# Editing an antibody Fv against a Collinsella leucine-rich repeat protein

The target, from a leucine-rich repeat domain-containing protein of Collinsella sp. An271: MHPASSITSLDLSGCPALVSLDCSGNLIESLDLSGLPALERLDCWDNLIESLDVSACPSLWQLYCQGNRIADLTALREWLAQDGRLGAVEPQLAGEGEIEI

The starting Fv, with heavy (HC) and light (LC) chains each numbered sequentially: VH: EVQLQESGPSLVKPSQTLSLTCSVTGDSITPGTWSWIRKFPGNKLEYMGYISKGGLIYYHPSLKSRISITRDTSKNQYYLQLNSVTTEDTATYYCARDVLRYWGQGTSVTVSS VL: DIVLTQSPATLSVTPGDSVSLSCRASQSVLETLHWYQQKSHESPRLLIKYASTRLSGIPSRFSGSGSGTDFTLSINSVETEDFGMYFCQQMLFEPWTFGGGTKLEIK

Modelled complex:
Amino acid sequence: MHPASSITSLDLSGCPALVSLDCSGNLIESLDLSGLPALERLDCWDNLIESLDVSACPSLWQLYCQGNRIADLTALREWLAQDGRLGAVEPQLAGEGEIEI
Amino acid sequence: EVQLQESGPSLVKPSQTLSLTCSVTGDSITPGTWSWIRKFPGNKLEYMGYISKGGLIYYHPSLKSRISITRDTSKNQYYLQLNSVTTEDTATYYCARDVLRYWGQGTSVTVSS
Amino acid sequence: DIVLTQSPATLSVTPGDSVSLSCRASQSVLETLHWYQQKSHESPRLLIKYASTRLSGIPSRFSGSGSGTDFTLSINSVETEDFGMYFCQQMLFEPWTFGGGTKLEIK
């Protein structure tokens, strides 16, 4: 961690041509990924995200969202299991729902 | 079913540029990565790099000054250029798609005087 | 760079034996570790992705386990068609790296 401030929210509405986003290591609780048709890589690991919907990102093939608080990983595991997809969706740090490594 | 085939010279002289073509047939069902991998004598594999549809490029740091990966979607082909080769670039070169799910058959390249 | 150390370098077995191949990473790669088979004169074939997920069409005698730094590929009752090289690969941190391989050979 370099400078001392940490981001709690991120407005992506002005970035439809965005291909790669690294917002890892912050205090983000949600990300709205609608309107990012060109996004190919998302690094959002080590945040406070409780749900993440990547269905609006048809170009996405790299996803790193480990170290968040996502309780239901069903859709993300299915997404990651498809051919040509790469990343990590586990482990998660949800309180009593904490996923064992 | 995706199939890949490498083509290019089997012998290149030191200091020249190695140029290889990967020809792709069949349907691709994923956003593509267009990758090159090589296998040295002695069974050592190296991931050389990729280019993606949206312009993401990755090159192995040891190759960054000499490598170029490009593609021509109208021909369903992609290419490797490796400049200033030495005998240490002697290897079998593979192209691969869909995060190494589909591999070409490989092409053997010898760098020798 | 993440170094993947595979052991043993060579494993000599009789068909029907069960074997385990080890891959150890120099730092945690979580579960982003894949296993490939390469028979003589063939290209690599992806067997197992994410440490334990067997690809469609791969015989059930192949299984993978582990997370973090220690990973195992197991082959229950080796068949003659299984002899060849086996490589692990991590794809969590760039540069993506391969292990040095384990040669599975008869005898």
């Amino acid at each position: 961690m370099h400078p001392a401030s940490s981001i709690t929210s991120l407005d992506l509405s002005g970035c439809p041509a965005l291909v790669s986003l690294d917002c890892s290591g912050n205090l983000i609780e949600s990300l709205d990924l609608s309107g990012l048709p060109a996004l190919e890589r998302l690094d959002c690991w080590d945040n406070l995200i409780e749900s993440l919907d990547v269905s609006a990102c048809p170009s996405l093939w790299q996803l790193y969202c480990q170290g968040n608080r996502i309780a239901d990983l069903t859709a993300l595991r299915e997404w990651l299991a498809q051919d040509g997809r790469l990343g990590a969706v586990e482990p998660q740090l949800a309180g009593e729902g904490e996923i064992e490594i | 079913e995706v199939q890949l085939q490498e083509s290019g010279p089997s012998l290149v002289k030191p200091s020249q540029t190695l140029s290889l073509t990967c020809s792709v047939t069949g349907d691709s069902i994923t956003p593509g990565t267009w990758s090159w991998i090589r296998k040295f004598p002695g069974n050592k594999l190296e991931y050389m790099g990729y280019i993606s549809k949206g312009g993401l490029i990755y090159y192995h740091p040891s190759l960054k000054s000499r490598i170029s990966i490009t593609r021509d979607t109208s021909k369903n082909q992609y290419y490797l250029q490796l400049n200033s080769v030495t005998t240490e670039d002697t290897a079998t070169y593979y192209c691969a798609r869909d995060v190494l799910r589909y591999w070409g058959q490989g092409t053997s390249v010898t760098v020798s005087s | 760079d993440i170094v993947l150390t595979q052991s043993p370098a060579t494993l000599s077995v009789t068909p029907g034996d069960s074997v385990s191949l080890s891959c150890r990473a120099s730092q945690s790669v979580l579960e982003t570790l894949h296993w490939y088979q390469q028979k003589s004169h063939e290209s690599p074939r992806l067997l197992i992705k994410y440490a334990s997920t067997r690809l469609s069409g791969i015989p059930s005698r192949f299984s993978g386990s582990g997370s973090g730094t220690d990973f195992t590929l197991s082959i229950n009752s080796v068949e003659t068609e299984d002899f060849g090289m086996y490589f692990c690969q991590q794809m969590l941190f760039e540069p993506w790296t391969f292990g040095g391989g384990t040669k599975l050979e008869i005898k």

All structures and binding outcomes here are computed predictions, not measurements.

## Variant 1

Does HC Tyr102Arg bind less well than the reference, the best design so far? No, it is predicted to bind about as well. Tyrosine only grazes target Asp83, whereas arginine forms a salt bridge. HC Arg101 already pairs with that carboxylate, so another positive charge may add little. The starting design remains the reference.

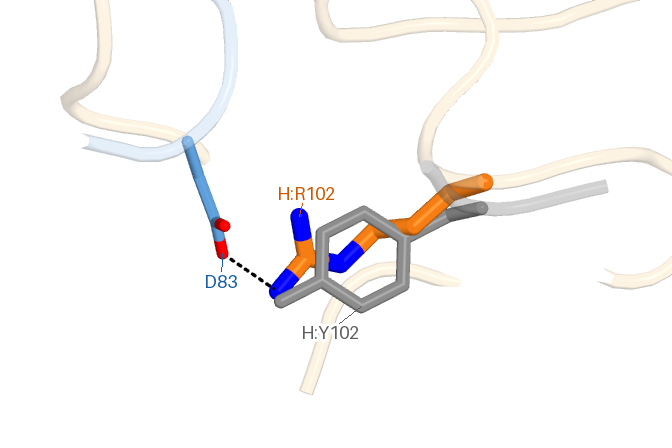
HC Tyr102Arg beside target Asp83, with the old side chain gray, the new one orange and target residues blue. Dashes in these pictures mark polar contacts in a single prediction; the text counts only contacts that most of the models share.

## Variant 2

Does HC Tyr50Gly + HC Asp98Ile + LC Leu92Val gain or lose affinity? Neither; predicted affinity is roughly conserved, and the reference stays. Glycine gives up packing on target Trp61 and a hydrogen bond to target Gln62, while valine still meets target Tyr64. The pose shifts, bringing HC Ile57 against target Arg41 and Trp61, which may compensate.

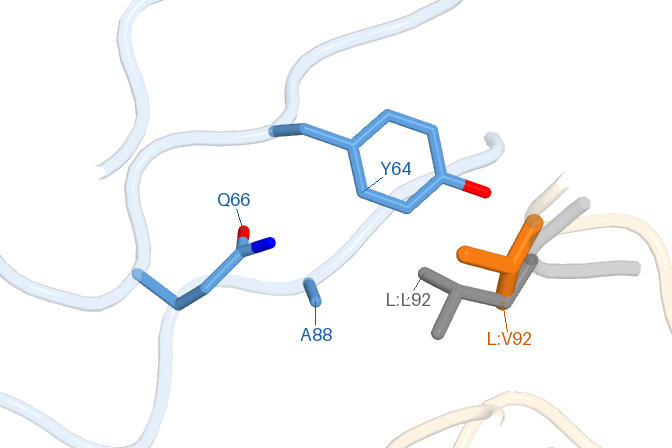
LC Leu92Val with target Tyr64, Gln66 and Ala88.

## Variant 3

Could LC Thr32Ile + LC Tyr50Lys + LC Leu92Asp cost the binder some grip? Yes, the modeled grip loosens, and the edits are dropped. Isoleucine and lysine pack against the target but lose the old hydroxyls' hydrogen bonds to its backbone at Arg85 and Gly87. Aspartate also gives up leucine's packing on target Tyr64. Any of these losses could contribute.

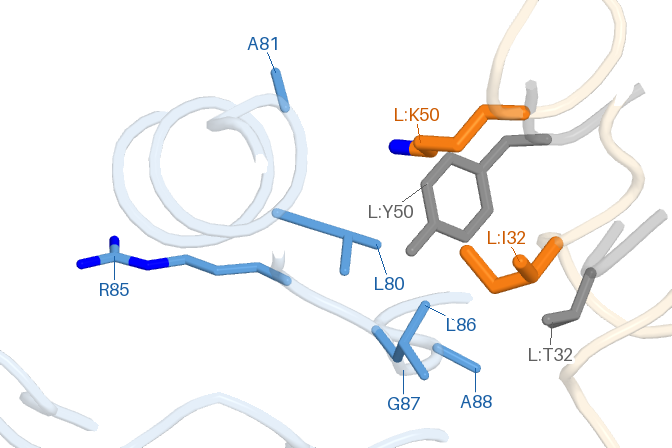
LC Tyr50Lys + LC Thr32Ile with target Leu80, Ala81 and Arg85 through Ala88.

## Variant 4

Does LC Met91Leu give better affinity than the reference? Yes, predicted affinity improves, making this the new reference. Both side chains rest on target Leu86, but branched, less flexible leucine may fit it better. Methionine's backbone hydrogen bond to target Tyr64 is absent in this model, while HC Asp98 gains packing on target Gly84 and LC Tyr50 bonds to the backbone of target Leu80.

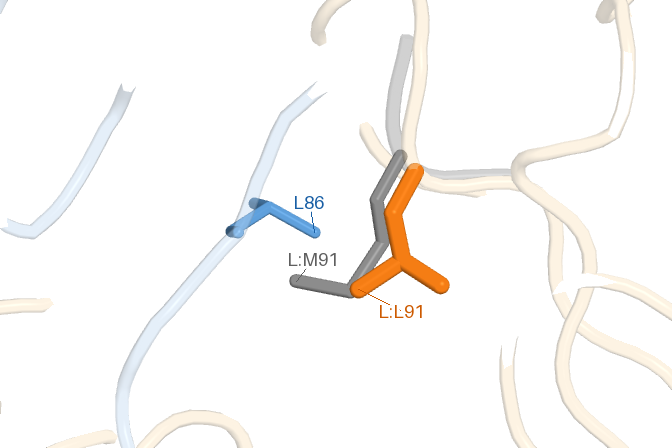
LC Met91Leu beside target Leu86.

## Variant 5

Does HC Thr33Pro + HC Asp98Ala + LC Leu92Phe strengthen, weaken or preserve binding? It strengthens binding, by this estimate, and becomes the reference. Proline keeps threonine's contact with target Trp61, and phenylalanine replaces leucine against target Tyr64; rings plausibly suit both aromatic surfaces. Alanine largely withdraws from target Gly84, and LC Glu31 no longer sits near the like-charged target Glu90. No single edit can take the credit.

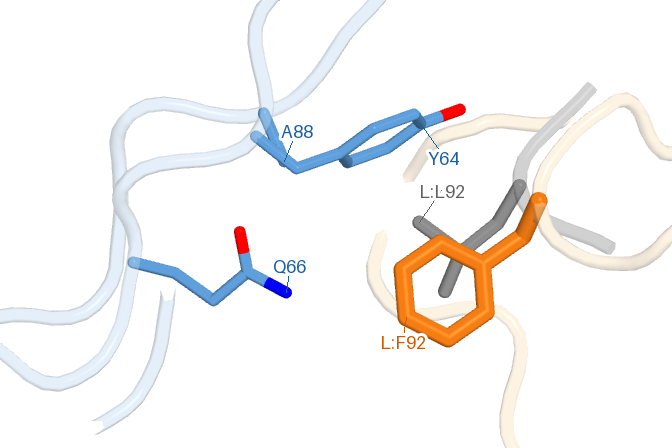
LC Leu92Phe with target Tyr64, Gln66 and Ala88.

## Variant 6

Does HC Ser52Ile + HC Leu56Phe + HC Arg101Ala bind less well than the reference? Yes, far less well in the prediction, so it is set aside. Isoleucine adds packing but loses serine's hydrogen bond to target Glu40. Phenylalanine keeps contact with target Arg41 but leaves Val19 and Ser20, and alanine removes the salt bridge to target Asp83. Both target carboxylates lose side-chain partners, a likely cost.

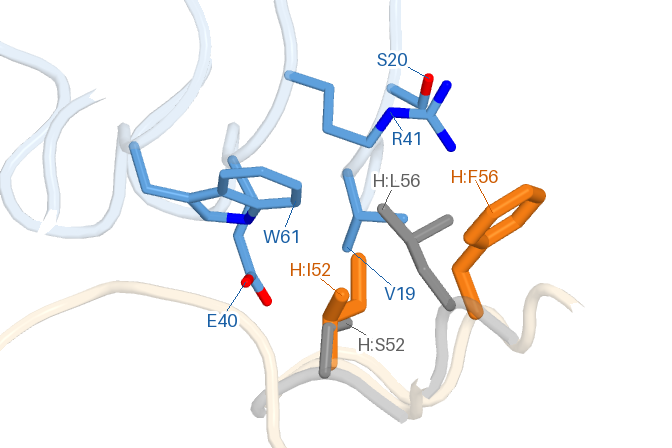
HC Ser52Ile + HC Leu56Phe with target Val19, Ser20, Glu40, Arg41 and Trp61.

## Variant 7

Does HC Ser52Ala + LC Glu94Asp + LC Trp96Glu gain or lose affinity? It loses much of its predicted affinity and is rejected. The variant cannot be placed reliably, so only the old contacts offer clues: serine bonds to target Glu40, glutamate pairs with target Arg41, and tryptophan covers target Trp61 and Leu86. A carboxylate probably suits that last, hydrophobic patch poorly.

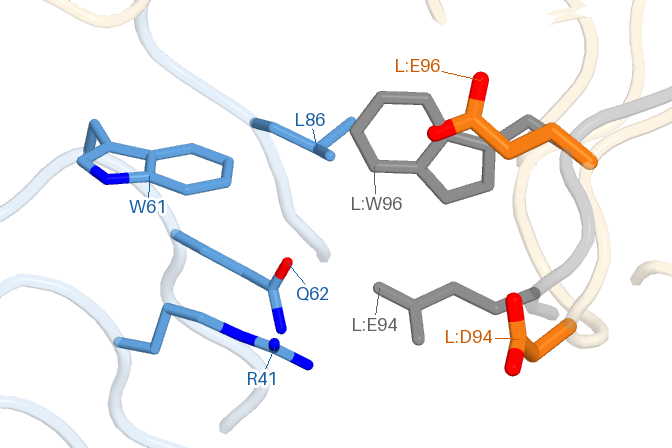
LC Trp96Glu + LC Glu94Asp, overlaid on the reference pose, with target Arg41, Trp61, Gln62 and Leu86.

## Variant 8

Could HC Gly55Ala + LC Thr32Phe + LC Leu91Glu weaken the binder's grip? Yes, the predicted grip loosens sharply, and the reference stands. Alanine, like glycine, only brushes target Glu40. Glutamate puts charge against hydrophobic target Leu86. Phenylalanine adds packing on target Tyr64 and Ala88, but its bulk may displace neighbors: LC Leu30, Lys49 and Tyr50 all lose contacts.

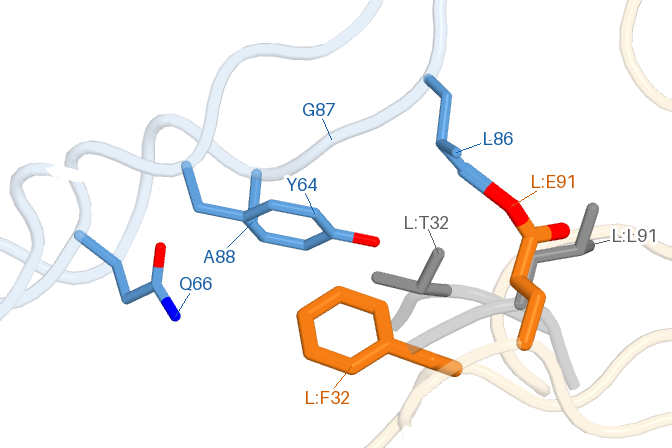
LC Thr32Phe + LC Leu91Glu with target Tyr64, Gln66, Leu86, Gly87 and Ala88.

## Variant 9

Does HC Pro33Arg improve on the reference's affinity? No, predicted affinity is far poorer, so proline stays. Arginine still lies against target Trp61, but HC Pro31 loses its packing on target Arg85. This CDR-H1 site, which accepts threonine and proline, probably has trouble accommodating a long, charged side chain.

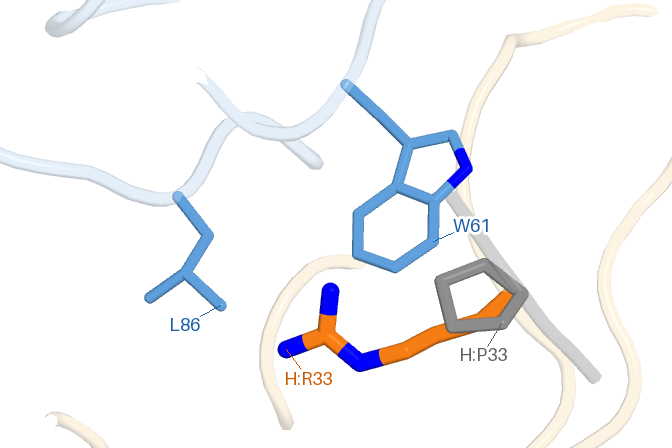
HC Pro33Arg with target Trp61 and Leu86.

## Variant 10

What is the best estimate for HC Pro33Gly + HC Ala98Asn + LC Glu31Asp: stronger, weaker or unchanged binding? Weaker, by this estimate, and the edits are discarded. Glycine leaves little to pack against target Trp61, and HC Leu56 slips off target Ser20 and Arg41. Asparagine's added contact with target Gly84 apparently cannot compensate. Neither acid at LC 31 engages the target steadily.

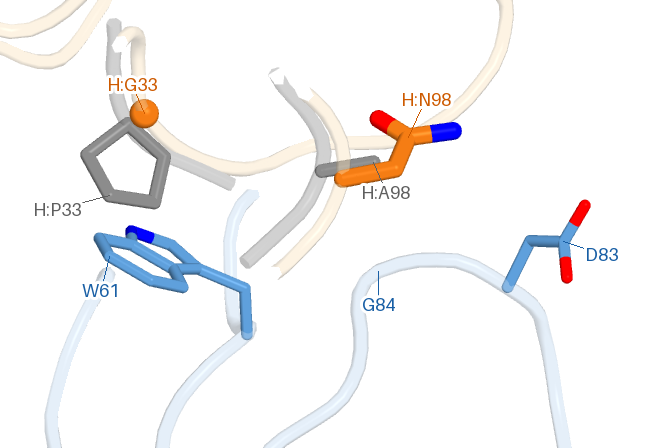
HC Ala98Asn + HC Pro33Gly with target Trp61, Asp83 and Gly84.

## Variant 11

Does HC Lys53Arg bind less well than the reference? No, modeled binding is about equal, and lysine stays. Both residues are positive and only skim target Glu40, so the swap probably has little to change.

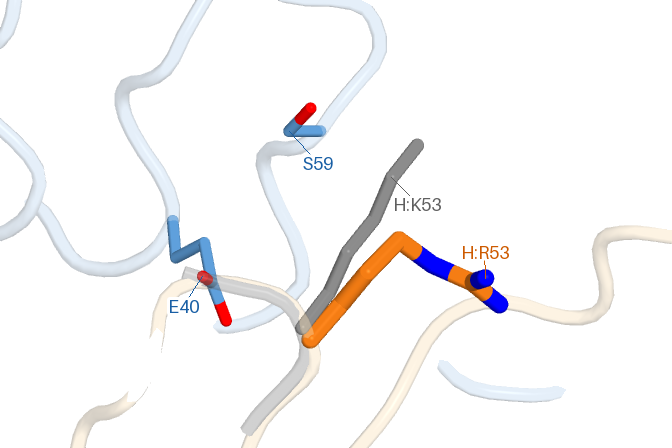
HC Lys53Arg with target Glu40 and Ser59.

## Variant 12

Does HC Tyr102Gln gain or lose affinity? Neither; computed affinity holds about level, and the reference is unchanged. In the current reference, tyrosine hydrogen-bonds to target Asp83, while glutamine makes no lasting contact. Together with the arginine result, this suggests that HC 102 contributes little.

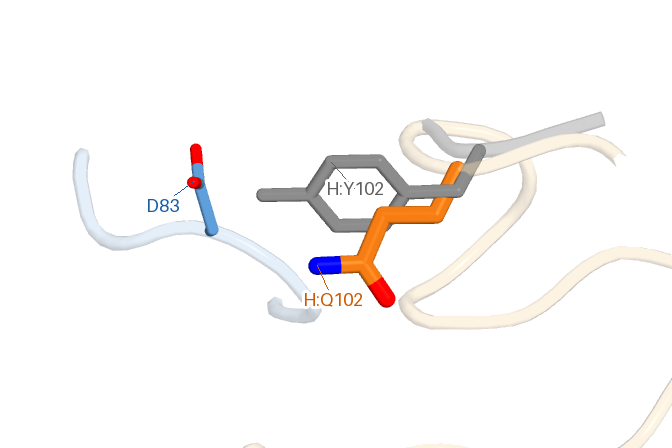
HC Tyr102Gln beside target Asp83.

## Variant 13

Could HC Pro31Ser + LC Leu91Pro + LC Phe92Ile cost some grip? Yes, a great deal of predicted grip, so none is kept. Serine loses proline's packing on target Arg85. The new CDR-L3 residues retain contacts with target Leu86 and Tyr64, but LC Trp96 leaves target Trp61, perhaps because the loop changes shape.

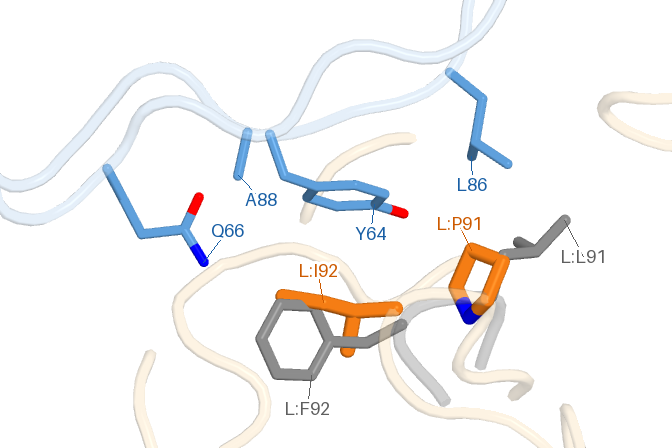
LC Leu91Pro + LC Phe92Ile with target Tyr64, Gln66, Leu86 and Ala88.

## Variant 14

Does HC Pro31Arg + HC Gly32Asn + HC Pro33Gly give better affinity? No, predicted affinity is much poorer, and the reference holds. No dependable pose emerges, so any explanation is tentative. Replacing the prolines that rest on target Arg85 and Trp61, along with the glycine between them, may leave CDR-H1 without its fitted shape.

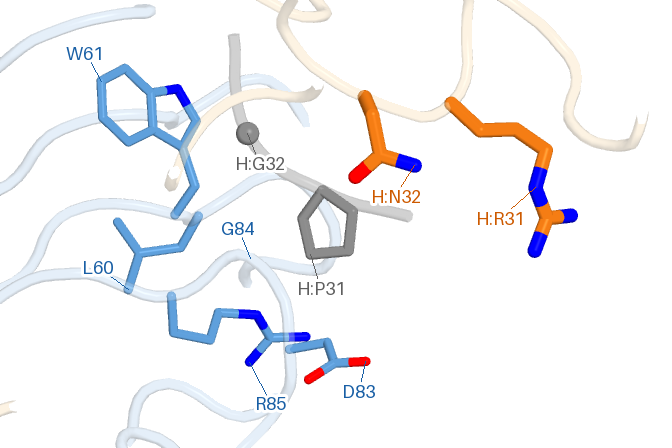
HC Pro31Arg + HC Gly32Asn, overlaid on the reference pose, with target Leu60, Trp61, Asp83, Gly84 and Arg85.

## Variant 15

Is LC Phe93Asp expected to strengthen, weaken or preserve binding? It roughly preserves binding, by this estimate, and is not adopted. Neither side chain holds a steady target contact, which probably explains why such different chemistry is tolerated.

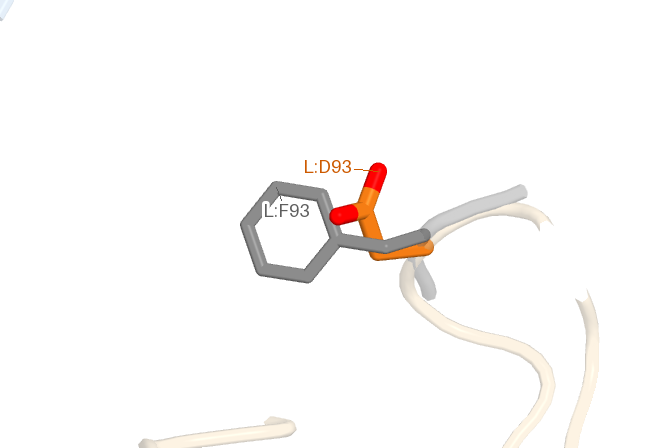
LC Phe93Asp, with no target residue near enough to draw.

## Variant 16

Does HC Ile29Asp + HC Leu56Ile + LC Thr32Val bind less well than the reference? No, it is predicted to bind better and becomes the reference. HC 29 stays off the target, and valine, like threonine, touches it only lightly. Isoleucine at HC 56 trades packing on target Ser20 for Glu40, keeping Val19 and Arg41. LC Lys49 gains a backbone hydrogen bond to target Gln82, while LC Glu94 loses its salt bridge to target Arg41. These contacts do not single out a cause.

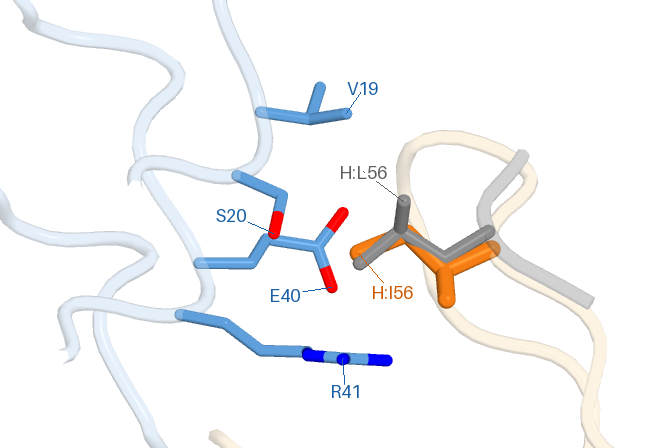
HC Leu56Ile with target Val19, Ser20, Glu40 and Arg41.

## The final design

Variant 16 is the best overall, with a confidently modeled interface and far better predicted binding than the start. It carries HC Ile29Asp + HC Thr33Pro + HC Leu56Ile + HC Asp98Ala + LC Thr32Val + LC Met91Leu + LC Leu92Phe.

Its sequence: VH: EVQLQESGPSLVKPSQTLSLTCSVTGDSDTPGPWSWIRKFPGNKLEYMGYISKGGIIYYHPSLKSRISITRDTSKNQYYLQLNSVTTEDTATYYCARAVLRYWGQGTSVTVSS VL: DIVLTQSPATLSVTPGDSVSLSCRASQSVLEVLHWYQQKSHESPRLLIKYASTRLSGIPSRFSGSGSGTDFTLSINSVETEDFGMYFCQQLFFEPWTFGGGTKLEIK

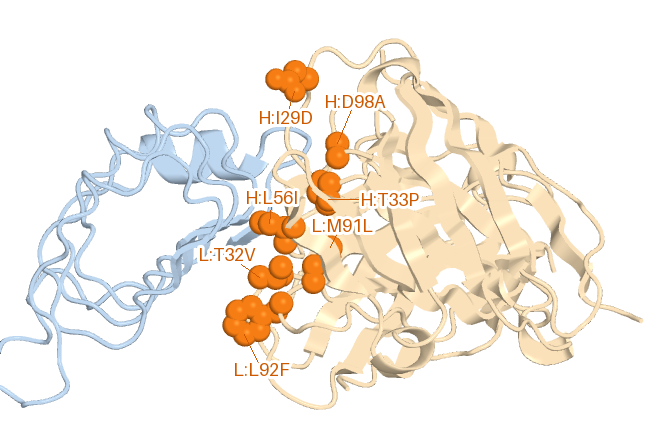
The final complex, with the target pale blue, the binder pale orange and side chains that differ from the start as orange spheres.

## What this target wants

The predictions favor nonpolar cover for target Trp61, Leu86 and Tyr64, supplied by HC Pro33, HC Val99, LC Leu91, LC Phe92 and LC Trp96. Single edits most clearly support leucine over methionine at LC 91 and proline over arginine at HC 33. HC Pro31 against target Arg85 and HC Ile56 against target Val19 and Arg41 extend the packing.

Around this core, the favored designs keep polar partners: HC Ser52 for target Glu40, HC Arg101 for target Asp83, and LC Lys49 and Tyr50 for the target backbone between Leu80 and Gly87. Evidence for these comes from contacts and combined edits, so it is less certain.

The predictions argue against charge at HC 33, LC 91 or LC 96, stripping out the CDR-H1 prolines and, tentatively, bulk at LC 32. The substitutions tried at HC 53, HC 102 and LC 93 make little predicted difference.